The target is a short-chain dehydrogenase from Bacteroidota, possibly a single domain of it, with the sequence: MTTEQIEKFISPEHISKKPVRISFKTRNNVVGLFLDVADFNDLKAKNFWRVVLESNIEDWKKSQNMSLARIFNGAEFTRLAPFNEK

Its site combines hydrophobic residues (L43, F48, I71), basic residues (R27, K46, R70) and a strand whose backbone is open to hydrogen bonding around I71.

The binder is an antibody Fv, numbered sequentially along each chain, and starts as: VH: QVQLVESGGGVVRPGRSLRLSCAASGFTLSDFGMNWVRQAPGKGLEWVAYIGYDGSPKYYRDSVKGRFTISRDDSKNTLYLQMNSLRTEDTAVYYCARLDFGDGDGPGELDPFGVWGLGTTVTVSS VL: DIVMTQSPLSLSVTPGEPASISCRSSQSLLYSNGINFLDWYLQKPGHSPQLLIYLASIRASGVPDRFSGSGSGTEYTLKISRVEAEDVGVYYCMQSLQFPYTFGQGTKLEIK

Structure prediction before any mutation:
């Protein structure tokens, strides 16, 4: 997906708030929380996105430790969808 | 706290084997690709091996290929390096390093090493 | 293998003064997507390496803004605007464009 497509999906309601289901070209889908942190604009300019995967979201909320997040290449995304609202 | 701790180093004679472990805490190991990097006494850093987040692919530097095996046990949150047929040139501090980028398959996915272990010392001498 | 060459191999710097470390690669680290696959690490005495700069110019989390990276293709520079005592250690550049990953020889930074 392009930077513009990804930003359009996450900006209104998901960034740092709600997890997103992320589909990929070549790997298993993940659920994660897109982060708007210090390197957000630098990464976004290159179509990279800092994401906390589902298993680490609770620890992220408690500590806000950047080492809990990983970086994904948005060019490898094929679809974004809301995840399990309930 | 995110942490990596290596163990299993020691002093062995050439031709022997050692198994290094890297215990991860504060994060889920199966979310990340993992590497081993070594440093000979008084020398610089040298990449040794890579394993993808799901156990594949595995890559090795040429000097260890066929002798070393990288593996992971995600149920134990632990990375391993099996080192067979050890040589004096393998003497080093061994670090495990977590890959913060991507899924570890392509050139645009393999950067940077954001979390490093404490290191474990391997000495191979006769 | 991509050969990484650092210069200088050692620096002695008065606190508060700038420092500059160069890294040259034997082939371009600029990938077809416009990304330079060059990182900088610091190894403080007695410690594990730590990431300073990634993708040539992005500071890692918690790294002071006195550190900056620049360059493209085959030539890269790490700058420290005002050296502090805590900056002592060995600085490494690394390429991650292709296996095997390769490091520069290291640049030892000392305080006068």
């Amino acid at each position: 997906m392009t930077t513009e497509q990804i930003e359009k999906f996450i900006s209104p309601e998901h960034i740092s708030k709600k997890p997103v289901r992320i589909s990929f070209k070549t790997r298993n889908n993940v659920v994660g929380l897109f982060l708007d942190v210090a390197d957000f604009n630098d990464l976004k300019a290159k179509n990279f996105w800092r994401v906390v995967l589902e298993s680490n979201i609770e620890d992220w909320k408690k500590s806000q430790n950047m080492s809990l997040a990983r970086i994904f290449n948005g060019a490898e995304f094929t679809r974004l969808a809301p995840f399990n609202e309930k | 706290q995110v942490q990596l701790v290596e163990s299993g180093g020691g002093v062995v004679r050439p031709g022997r084997s050692l198994r290094l472990s890297c215990a991860a805490s504060g994060f889920t190991l199966s979310d990340f690709g993992m590497n081993w990097v070594r440093q000979a006494p008084g020398k610089g850093l040298e990449w040794v091996a890579y394993i993808g987040y799901d156990g594949s692919p595995k890559y090795y530097r040429d000097s260890v290929k066929g002798r070393f095996t990288i593996s992971r046990d995600d149920s134990k949150n632990t990375l391993y390096l099996q080192m067979n047929s050890l040589r004096t040139e393998d003497t080093a501090v061994y670090y495990c390093a977590r890959l913060d980028f991507g899924d570890g398959d392509g050139p645009g996915e393999l950067d940077p090493f954001g979390v490093w272990g404490l290191g474990t010392t391997v000495t191979v001498s006769s | 293998d991509i050969v990484m060459t650092q210069s200088p191999l050692s620096l002695s710097v008065t606190p508060g003064e700038p420092a500059s470390i160069s890294c040259r690669s034997s082939q371009s680290l600029l990938y077809s997507n416009g990304i330079n696959f060059l990182d900088w690490y610091l190894q403080k005495p007695g410690h594990s390496p730590q990431l300073l700069i990634y993708l040539a110019s992005i500071r890692a989390s918690g790294v002071p803004d006195r550190f900056s990276g620049s360059g493209s293709g085959t030539e890269y520079t790490l700058k420290i605007s005002r050296v502090e005592a805590e900056d002592v250690g060995v600085y490494y550049c690394m390429q991650s464009l292709q296996f095997p990953y390769t490091f520069g020889q290291g640049t030892k930074l000392e305080i006068k």

All structures and binding outcomes here are computational estimates, and none has been measured.

## Variant 1

Heavy-chain D to S at position 31 and F to D at position 101, with light-chain S to Y at position 61, reduce predicted binding. In the parent sequence, heavy-chain D31 hydrogen-bonds to target S55 and N56, heavy-chain F101 rests against target F48 and I71, and light-chain S61 meets target M66. The variant cannot be placed reliably, leaving the cause unresolved.

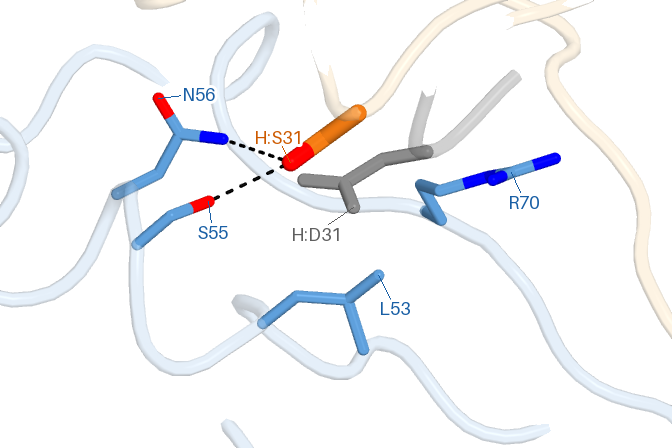
Heavy-chain D to S at position 31 (old side chain gray, new orange), with target L53, S55, N56 and R70 (blue). The close-ups each come from a single predicted structure, whose polar contacts are dashed; some don't hold up in repeat predictions, and the text doesn't count them.

## Variant 2

With heavy-chain F to G at position 101, predicted affinity rises sharply. This CDR-H3 residue gives up its ring contacts with target F48 and I71 and only grazes R70 and I71. Glycine's small size and flexibility may let the loop settle more easily against the strand. This variant becomes the parent sequence.

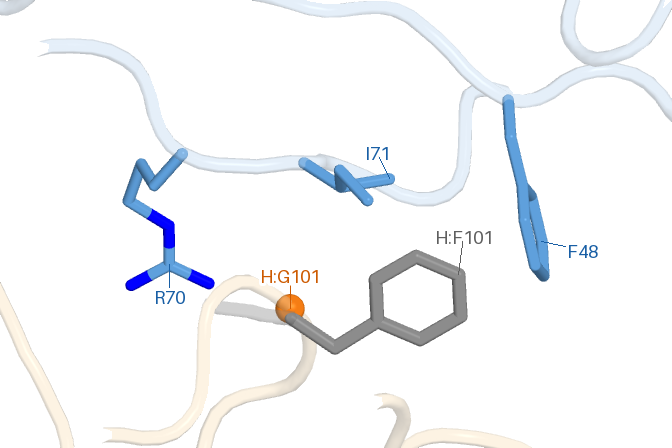
Heavy-chain F to G at position 101, with target F48, R70 and I71.

## Variant 3

Light-chain Y to K at position 54 is predicted to bind far worse. The framework tyrosine hydrogen-bonds to target D39 and lies against L43 and I71. Lysine probably cannot replace the ring on this hydrophobic patch, although no reliable complex emerges.

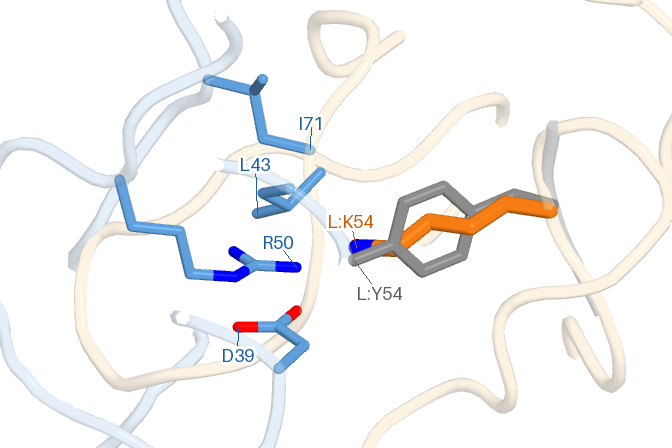
Light-chain Y to K at position 54, overlaid on the parent pose, with target D39, L43, R50 and I71.

## Variant 4

Heavy-chain D to N at position 111 and light-chain Y to H at position 101 improve predicted binding. Neither CDR3 position touches the target consistently before or after, so contacts do not explain the gain. Both mutations are carried forward.

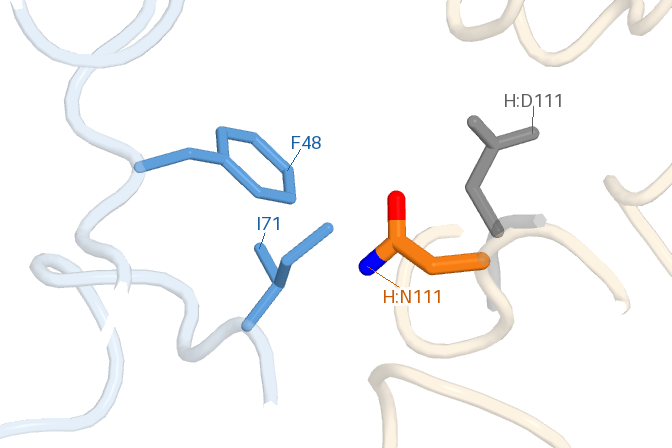
Heavy-chain D to N at position 111, with target F48 and I71.

## Variant 5

With heavy-chain Y to F at position 53 and light-chain S to R at position 61, predicted affinity falls steeply. They retain their respective contacts with target R27 and M66. Hydrogen bonds disappear elsewhere, from heavy-chain T28 to target S55 and light-chain Y54 to target R50, suggesting a wider disturbance.

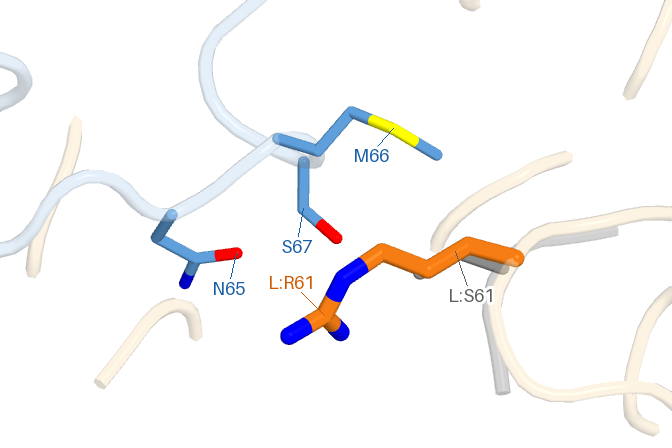
Light-chain S to R at position 61, with target N65, M66 and S67.

## Variant 6

Heavy-chain D to N at position 100 and G to L at position 108 greatly reduce predicted binding. In the parent CDR-H3, D100 pairs backbone to backbone with target I71, and G108 grazes target N73. Lost charge or added bulk may distort the loop, but the modelled placement is uncertain.

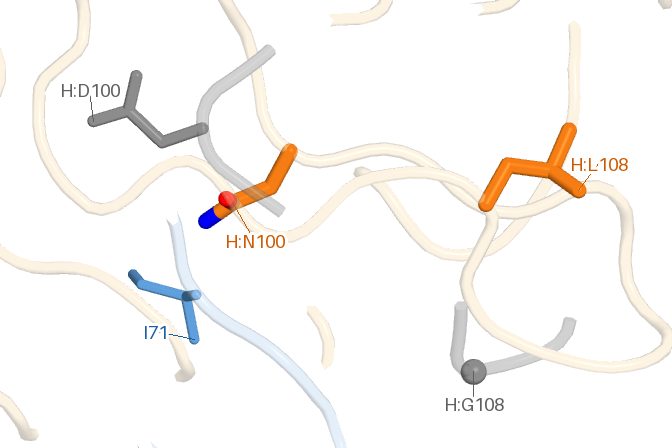
Heavy-chain D to N at position 100 and G to L at position 108, overlaid on the parent pose, with target I71.

## Variant 7

Heavy-chain P to K at position 57 and L to D at position 99, with light-chain A to V at position 56, improve predicted binding. None of these positions contacts the target steadily, so the effect is probably indirect. Heavy-chain Y53, D105 and G108 gain hydrogen bonds to the target's N28 backbone, T26 and N73, respectively, and heavy-chain E109 no longer sits near the like-charged target E76. All three mutations join the parent sequence.

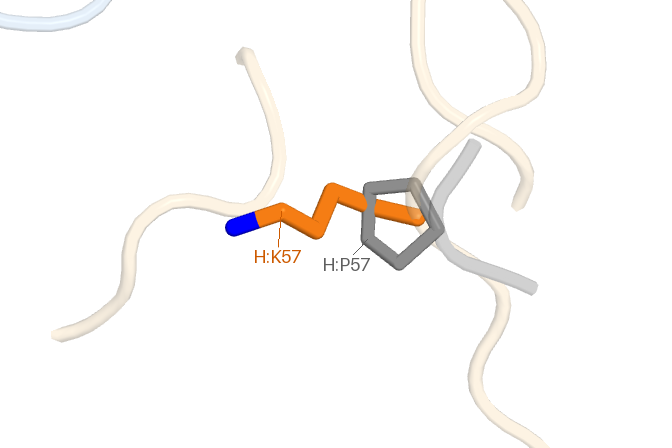
Heavy-chain P to K at position 57, with no target residue near enough to draw.

## Variant 8

Heavy-chain F to L at position 27 is predicted to bind worse. Both residues only brush the target, so the ring may instead support CDR-H1. Neighbouring heavy-chain T28 trades its hydrogen bond to target S55 for a backbone bond to N56, and heavy-chain Y53 loses its bond to target N28.

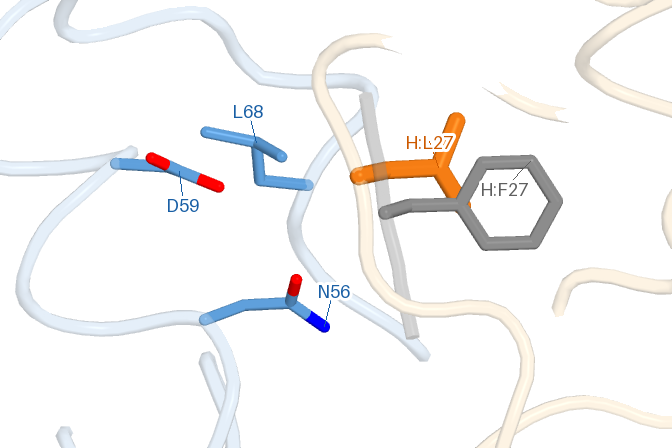
Heavy-chain F to L at position 27, with target N56, D59 and L68.

## Variant 9

After heavy-chain D to N at position 31 and light-chain Y to K at position 54, predicted affinity falls sharply. The binder shifts: heavy-chain residue 31 leaves target L53, N56 and R70 and merely skims R21 and V31. Light-chain K54 keeps none of the tyrosine's contacts, consistent with its poor showing alone.

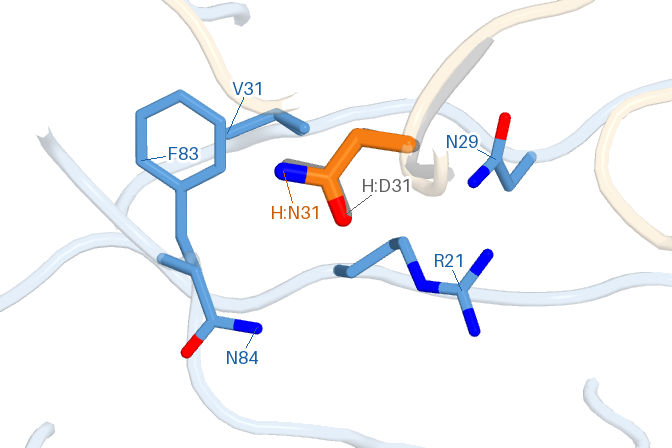
Heavy-chain D to N at position 31, with the parent overlaid on the new pose near target R21, N29 and V31.

## Variant 10

Heavy-chain G to F at position 101, with light-chain S to N at position 96 and H to Y at position 101, greatly reduces predicted binding. The restored phenylalanine lies against target I71, F72 and N73, while hydrogen bonds to target N28 and T26 vanish. The ring may displace CDR-H3, though the light-chain mutations could contribute despite lacking steady contacts.

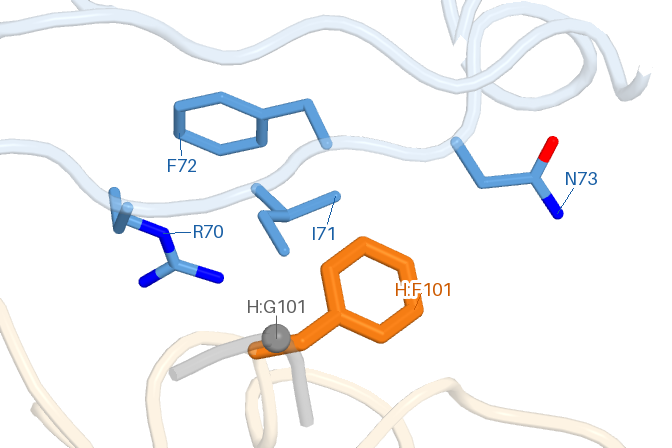
Heavy-chain G to F at position 101, with target R70, I71, F72 and N73.

## Variant 11

Combining heavy-chain Y to S at position 53 with light-chain I to N at position 58 gives much weaker predicted binding. Serine scarcely reaches target R27, and asparagine replaces packing against target D42 and K46 with a hydrogen bond to K46. Bonds to target N28, S55 and T26 are lost, and new backbone bonds to I71 and K46 apparently do not compensate.

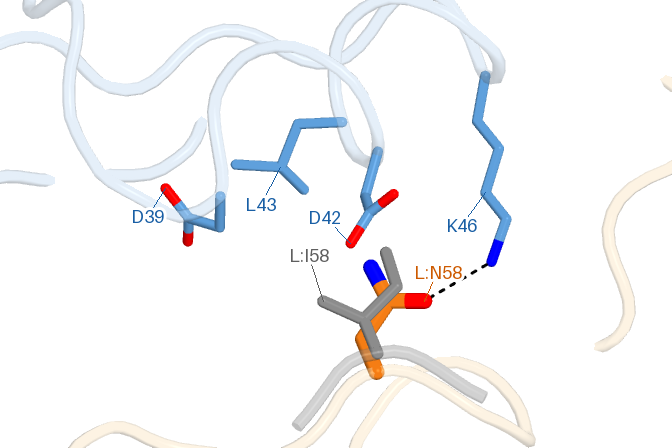
Light-chain I to N at position 58, with target D39, D42, L43 and K46.

## Variant 12

With heavy-chain T to Q at position 28 and F to E at position 32, predicted affinity falls substantially. In CDR-H1, Q28 loses the hydrogen bond to target S55, and D31 loses its bond to target N56. Heavy-chain E32 forms a salt bridge with target R70, but heavy-chain D103 loses its bridges to target R27 and R70, suggesting that the acids compete.

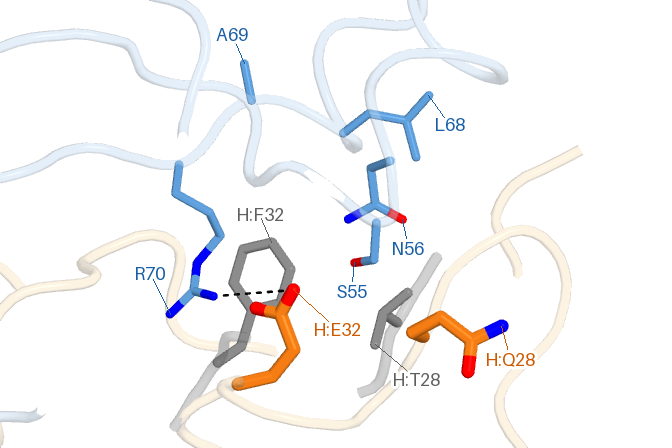
Heavy-chain T to Q at position 28 and F to E at position 32, with target S55, N56 and R70.

## Variant 13

Heavy-chain T to Y at position 28 and G to P at position 108, with light-chain L to F at position 55, reduce predicted binding. Light-chain F55 extends packing from target F48 to L43 and K46. However, heavy-chain positions 28, 108 and 105 lose their hydrogen bonds to target S55, N73 and T26, which may outweigh the added contact.

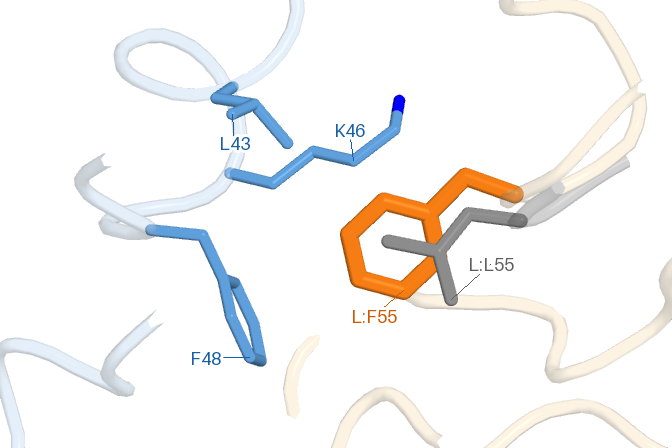
Light-chain L to F at position 55, with target L43, K46 and F48.

## Variant 14

Heavy-chain P to S at position 112 leaves predicted binding essentially unchanged. A marginal contact with target I71 disappears, and light-chain F37 now meets target F48. This CDR-H3 position appears to tolerate serine, but the parent sequence is retained.

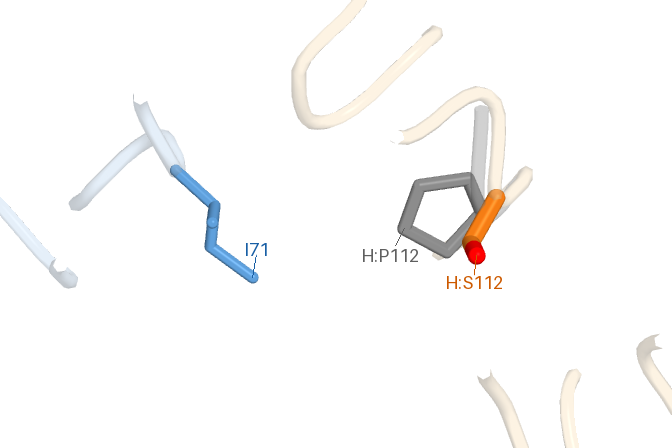
Heavy-chain P to S at position 112, with target I71.

## Variant 15

With heavy-chain D to E at position 103, predicted affinity stays about level. The longer acid preserves the salt bridges to target R27 and R70, which may matter more than its lost packing against R27 or the hydrogen bonds lost elsewhere to target N28 and N73. The parent sequence keeps aspartate.

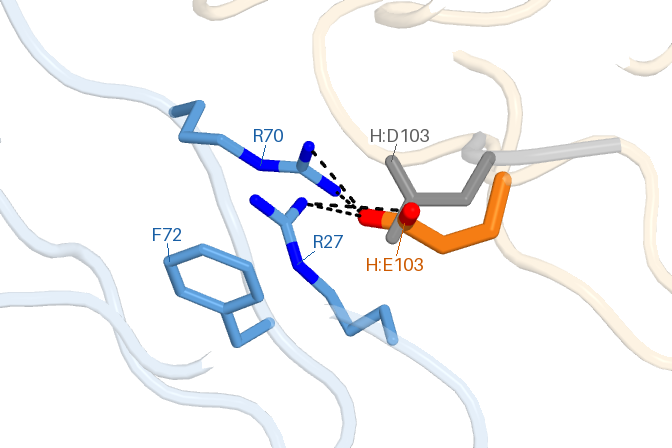
Heavy-chain D to E at position 103, with target R27, R70 and F72.

## Variant 16

Heavy-chain Y to H at position 53 and D to N at position 100, with light-chain S to T at position 61, strongly reduce predicted binding. Their respective contacts with target R27, I71 and M66 persist, but hydrogen bonds to target N28, S55 and T26 disappear. No single mutation can be blamed.

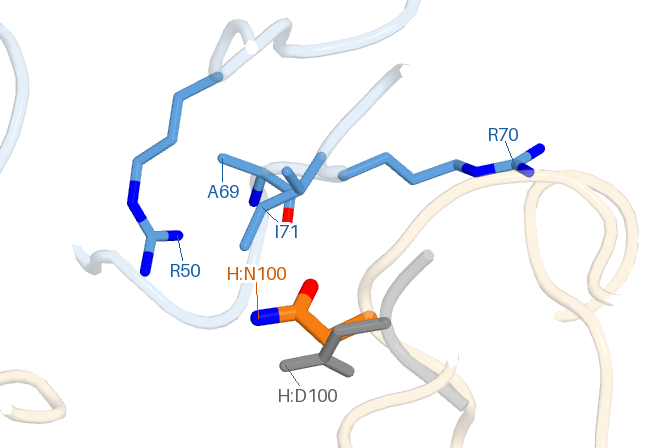
Heavy-chain D to N at position 100, with target R50, A69, R70 and I71.

## Variant 17

Heavy-chain Y to S at position 53, alone, is predicted to bind far worse. The CDR-H2 tyrosine lies against target R27 and hydrogen-bonds to the N28 backbone, whereas serine only brushes R27 and R70. Since variant 15 loses that bond without penalty, the missing ring is the likelier cause.

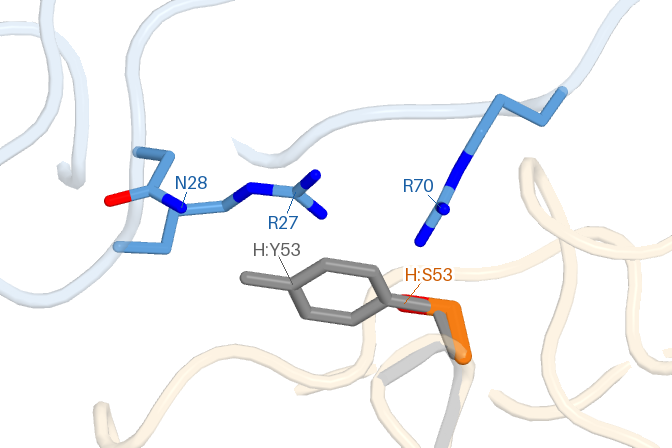
Heavy-chain Y to S at position 53, with target R27, N28 and R70.

## Variant 18

With heavy-chain D to E at position 100 and G to D at position 101, plus light-chain I to D at position 35, predicted affinity falls steeply. In the parent sequence, the heavy-chain pair bonds through its backbone to target I71 and R70, while light-chain I35 rests against target K46 and F48. Added acids may suit this partly hydrophobic surface poorly, but no dependable structure confirms it.

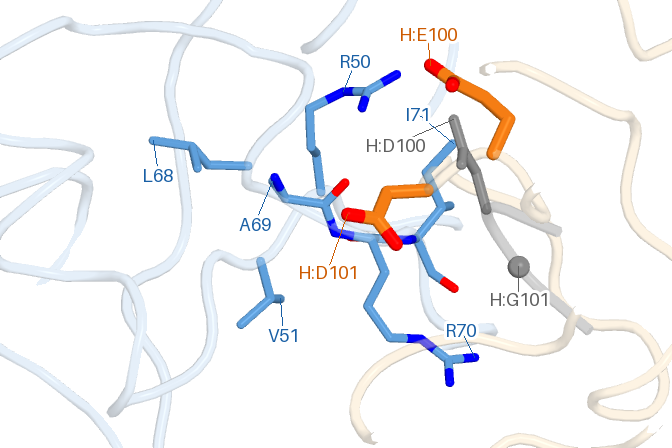
Heavy-chain D to E at position 100 and G to D at position 101, overlaid on the parent pose, with target R50, R70 and I71.

## Final design and target preferences

Variant 7 is the best overall and is predicted to bind far better than the starting design. It carries heavy-chain K57, D99, G101 and N111 and light-chain V56 and H101: VH: QVQLVESGGGVVRPGRSLRLSCAASGFTLSDFGMNWVRQAPGKGLEWVAYIGYDGSKKYYRDSVKGRFTISRDDSKNTLYLQMNSLRTEDTAVYYCARDDGGDGDGPGELNPFGVWGLGTTVTVSS VL: DIVMTQSPLSLSVTPGEPASISCRSSQSLLYSNGINFLDWYLQKPGHSPQLLIYLVSIRASGVPDRFSGSGSGTEYTLKISRVEAEDVGVYYCMQSLQFPHTFGQGTKLEIK

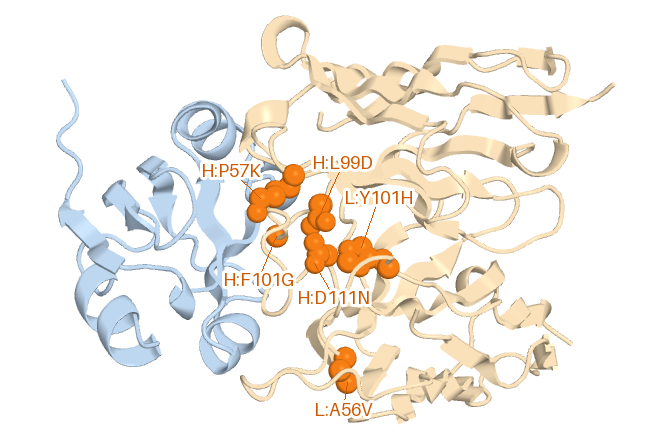
The final complex, with the target pale blue, the binder pale orange and side chains changed from the start as orange spheres.

The predictions favor a heavy-chain CDR-H3 that meets target I71 and R70 through the backbone of D100 and G101, with glycine giving the clearest gain. An acid at heavy-chain position 103, either D or E, bridges target R27 and R70. Tyrosine is favored at heavy-chain position 53, against target R27, and at light-chain position 54, against target D39, L43 and I71. Aliphatic heavy-chain L110 and light-chain I35 and L55 cover target F48, while heavy-chain T28 and D31 hydrogen-bond to target S55 and N56, and heavy-chain F32 lies against target R70.

The predictions disfavor phenylalanine at heavy-chain position 101 and loss of either tyrosine ring. Less certainly, because the mutations come in combination, they also disfavor new acids at heavy-chain positions 32 and 101 or light-chain position 35, and larger residues at heavy-chain positions 28 and 108.